# Interface changes in a minibinder against a NadR/Ttd14 AAA domain-containing protein

The target was a NadR/Ttd14 AAA domain-containing protein from Alphaproteobacteria.

Target sequence: MRIAVTGTHGSGKTTLQEDFVDQHQAYEVVQEPYWELAQQGVMFAQQPSIDDFMEQLNHNLQSILSAEHEQDIIFDRCPLDFIAYLEVLSEREGAQWEPSGQLLVRIEKALAALDLIIFLPLSTPDEITAQIEEVELRHQTDERLKQIIRDDTLGMLELLPRLVELSGSRNQRTAALSKLIL

Starting binder sequence: SRTLTGAQQADLEELAAHIASRFSAKVSEEKLEAAYQKAKKEMLEQGLDFAVFSKRHRELIKAN

All structures and binding outcomes described here were computed rather than measured.

## Binder helix 1 and the target surface from S100 to K109

The first candidate combined the binder changes H18E and S54Y, and predicted binding was greatly reduced relative to the start. Binder H18 had rested against target V105, E108 and K109, hydrogen-bonding to E108, while binder S54 only grazed target L104. The candidate could not be placed reliably on the target. Repulsion from target E108 or crowding by the tyrosine could have been responsible.

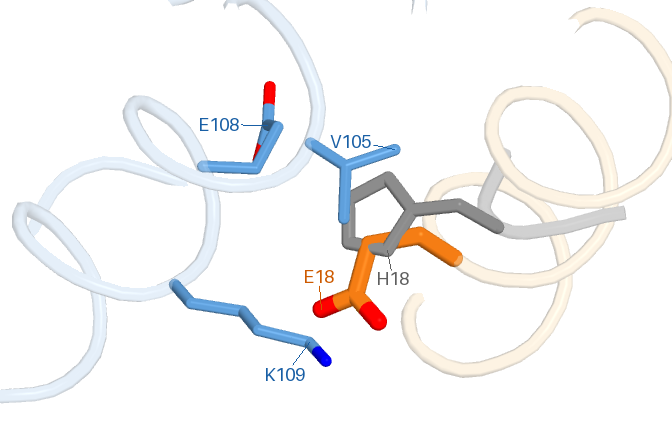
Binder change H18E beside target V105, E108 and K109, with the old side chain gray, the new one orange and target residues blue. Only one of the repeated predictions is pictured each time, with dashes for its possible hydrogen bonds; the description keeps to bonds found in a majority of the models.

L15V in the binder was predicted to weaken binding sharply. Leucine had spanned target G101, L104 and V105, whereas valine reached only G101. Although binder E14 gained a contact with target Q102, the shorter side chain probably left the hydrophobic patch poorly covered.

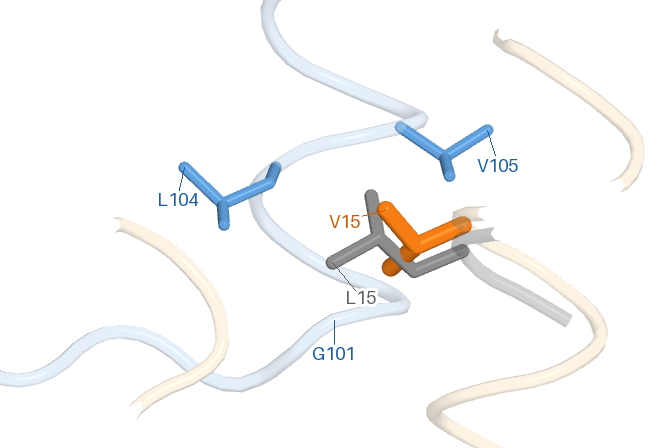
Binder change L15V with target G101, L104 and V105.

Together, binder changes E14Y and F50D were computed to be highly unfavorable. E14 had hydrogen-bonded to target Q102, and F50 had lain against target S100 and G101. No dependable complex emerged. Losing the hydrogen bond and putting a charge in place of a nonpolar ring were both plausible costs.

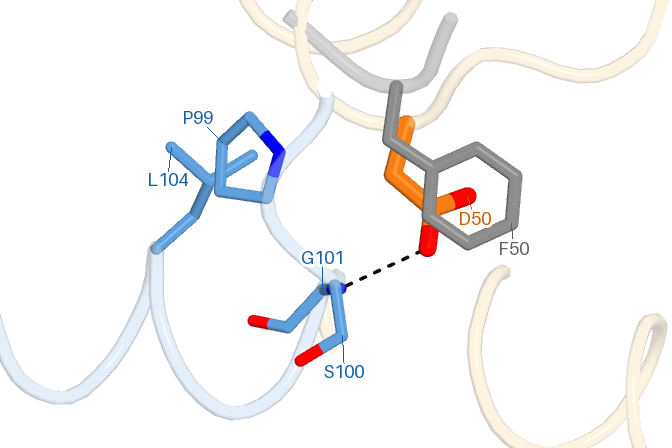
Binder change F50D near target P99, S100, G101 and L104.

Predicted affinity fell steeply with binder change L15A, and the binding geometry was uncertain. Alanine offers even less reach than valine, which supported the inference that target L104 and V105 needed a longer nonpolar partner.

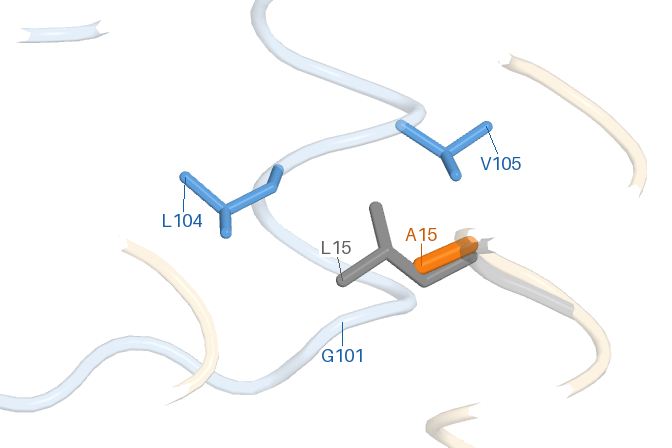
Binder change L15A opposite target G101, L104 and V105.

The binder charge reversal R22E was far inferior by the score. Arginine had formed a salt bridge with target E108 and a hydrogen bond to the backbone of target L159. Glutamate still touched L159 but lost both bonds and brought a negative charge close to E108, suggesting that repulsion had replaced attraction. The starting design remained the running best.

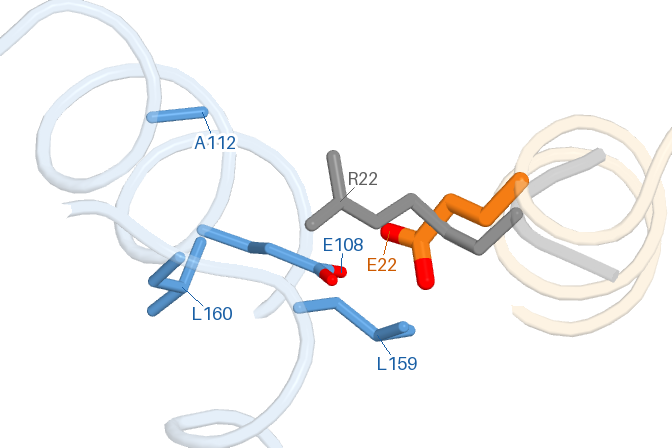
Binder change R22E with target E108, A112, L159 and L160.

## Binder helix 3

F50M in the binder was predicted to weaken binding greatly. The phenylalanine had covered target S100 and G101, and the methionine candidate had no reliable bound arrangement. In this background, a flexible chain may have been a poor substitute for a rigid ring.

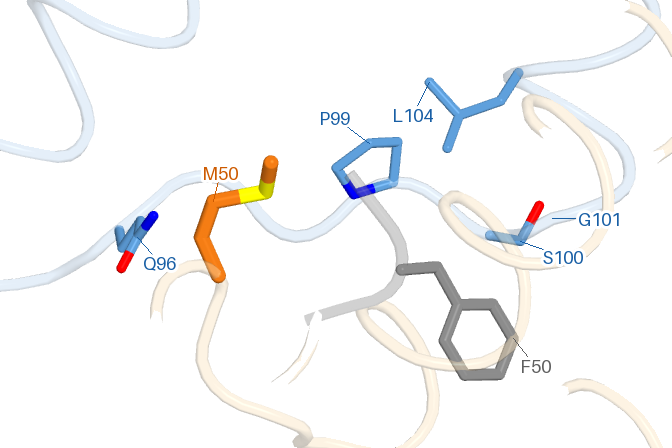
Binder change F50M, overlaid on the earlier design's pose, near target P99, S100, G101 and L104.

With binder change S54W, predicted binding was reduced. Serine had scarcely reached target L104, whereas tryptophan contacted target L104, V105, E108 and M156 and hydrogen-bonded to E108. The binder also sat differently on the target, so the bulky ring may have gained its contacts at the expense of the overall fit.

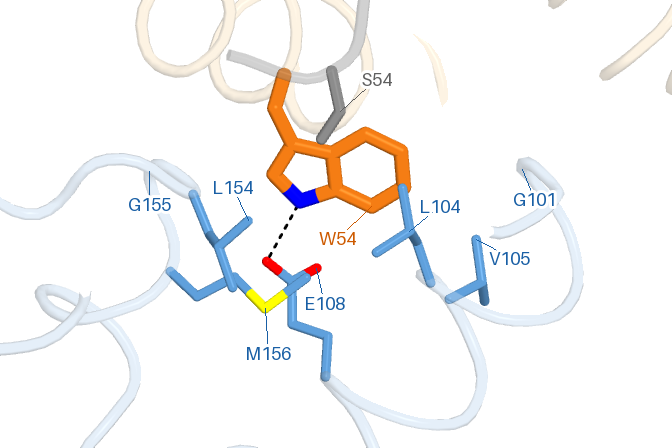
Binder change S54W among target L104, V105, E108 and M156.

Binder change K55T was computed to be strongly unfavorable. Lysine had leaned on T153 in a target loop, and the new complex was too uncertain to interpret. Threonine is shorter, uncharged and less suited to a helix, any of which might have mattered. None of these changes was kept.

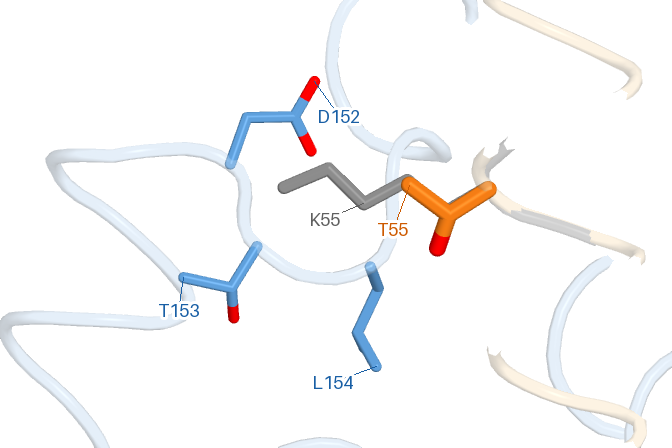
Binder change K55T, overlaid on the earlier design's pose, beside target D152, T153 and L154.

## The target helices bearing E108 and E158

The next candidate paired binder changes F23Y and K62L, and predicted binding was improved. Tyrosine preserved the contact that phenylalanine had made with target L159. Leucine gave up the lysine's salt bridge to target E158 and only brushed that residue. These contacts did not explain the gain, and neither change was tested alone. Both were carried forward in the new running best.

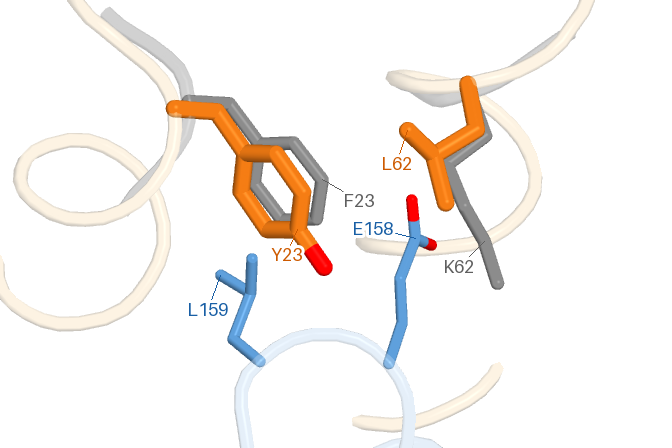
Binder changes F23Y and K62L with target E158 and L159.

When E14L and H18E were added to that binder, predicted affinity fell. L14 stayed against target Q102 but could not hydrogen-bond to it. E18 still touched target V105 and K109, but the hydrogen bond to target E108 gave way to two neighboring negative charges. Binder R22 also lost its packing against target L159. Either lost bond, or the repulsion, may have contributed.

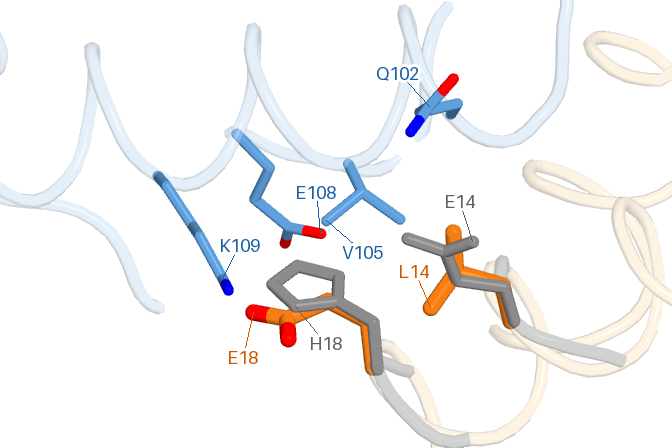
Binder changes E14L and H18E with target Q102, V105, E108 and K109.

R58L left the binder far inferior to the running best by the score. Arginine had formed a salt bridge with target E108 and lain against target G155. No trustworthy placement was found with leucine, whose inability to pair with the acidic E108 was a likely cause.

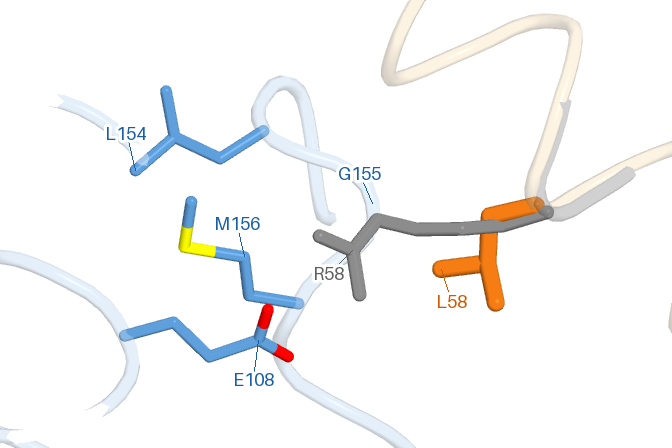
Binder change R58L, overlaid on the earlier design's pose, near target E108, L154, G155 and M156.

Predicted binding was greatly reduced by the binder pair L15Y and L62F. L15 had fitted against target G101, L104 and V105, while L62 hardly met target E158. The candidate's position on the target was unresolved. Crowding by the larger, more polar tyrosine seemed plausible, although an effect of L62F could not be excluded.

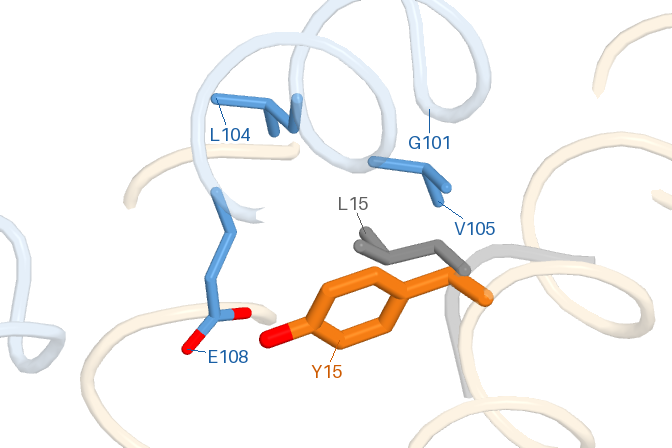
Binder change L15Y, overlaid on the earlier design's pose, with target G101, L104, V105 and E108.

Binder change K26R was predicted to strengthen binding. Lysine had made only glancing contact with target L159, whereas arginine formed a salt bridge with target E158, the former partner of binder K62. Its longer reach and broad charged group probably enabled the pairing. Elsewhere, binder D49, A51 and K55 gained contacts with target E98, L104 and L154, respectively, while binder F50 eased away from target G101. K26R joined F23Y and K62L in the running best.

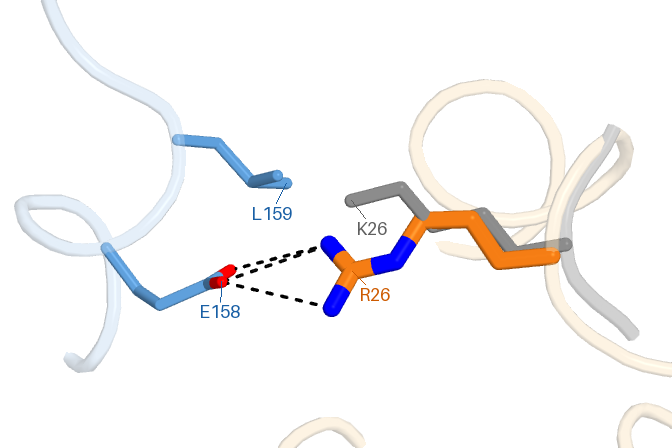
Binder change K26R beside target E158 and L159.

## The target's loop-to-helix junction at S100 and G101

With D11T in the binder, predicted affinity fell sharply. Aspartate had sat against target S100 and G101 and hydrogen-bonded to the backbone of G101 and Q102. A carboxylate suits the exposed backbone NH groups at the start of a helix. Neutral threonine presumably could not cap the target helix as well, though no reliable complex was available to show this.

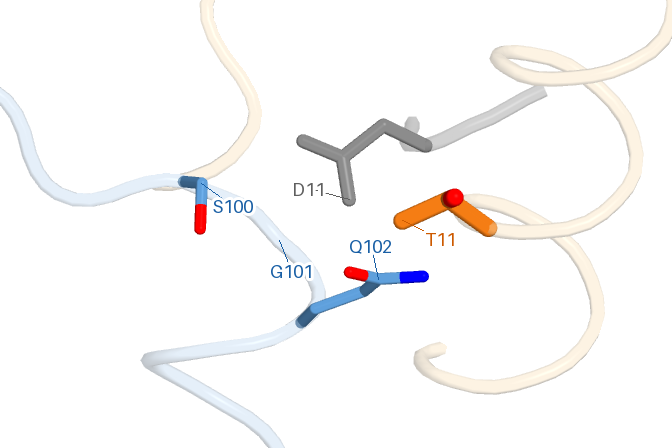
Binder change D11T with target S100, G101 and Q102.

Binder change F50M was tried again, now in the updated running best, and predicted binding was essentially unchanged. Here F50 only skimmed target P99, S100, G101 and L104. Methionine settled against S100 and G101, while binder A51 and K55 lost their packing with target L104 and L154. The ring may have been easier to replace because it was less engaged than in the starting design. The change was not kept.

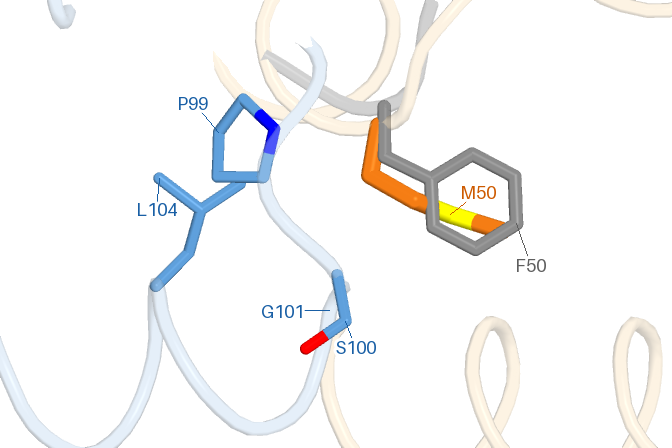
Binder change F50M near target P99, S100, G101 and L104.

Combining D11S with Y23L in the binder was computed to be highly unfavorable. D11 had capped the target helix at G101 and Q102, and Y23 had contacted target L159. The new binding geometry was uncertain. The result was consistent with the need for aspartate suggested by D11T, but loss of the aromatic ring may also have counted.

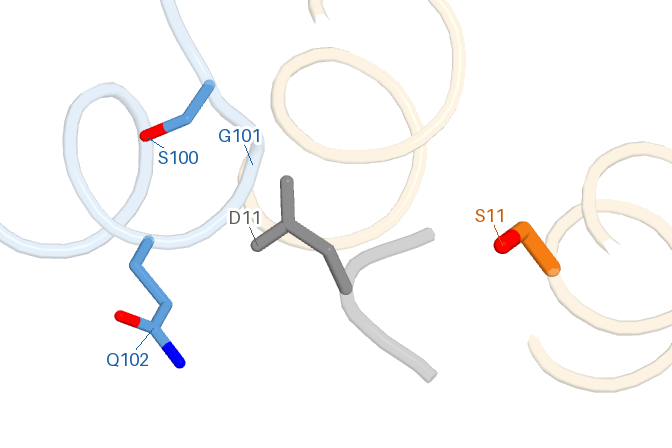
Binder change D11S, overlaid on the earlier design's pose, beside target S100, G101 and Q102.

## The interface as a whole

The best design overall carried F23Y, K26R and K62L. Its predicted binding was greatly improved over the start, and its interface was modelled with confidence.

Final binder sequence: SRTLTGAQQADLEELAAHIASRYSARVSEEKLEAAYQKAKKEMLEQGLDFAVFSKRHRELILAN

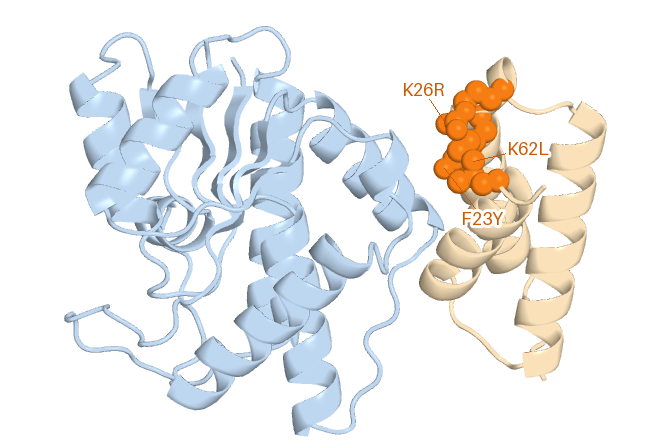
The final complex, with the target pale blue, the binder pale orange and side chains that differ from the start as orange spheres.

On binder helix 1, the predictions favored aspartate at position 11 to cap the target helix at G101 and Q102, and leucine at position 15 to cover the patch around target L104. They also favored positive partners for the target's acids, with binder R22 and R58 beside target E108 and binder R26 at target E158. In the final model, R58 and R26 held the salt bridges, while R22 lay against target E108 and L159. Lysine was preferred to threonine at binder position 55, along the target loop from D152 to L154.

The best design also had hydrogen bonds from binder E14 and H18 to target Q102 and E108, respectively, and the aromatic binder Y23 on target L159, but these positions and position 62 were only ever changed in pairs. Binder position 50 depended on context, with phenylalanine the safer choice.

The predictions argued against smaller side chains at binder position 15, loss of the carboxylate at 11, acidic residues facing target E108, and tryptophan at binder position 54, despite the contacts it added.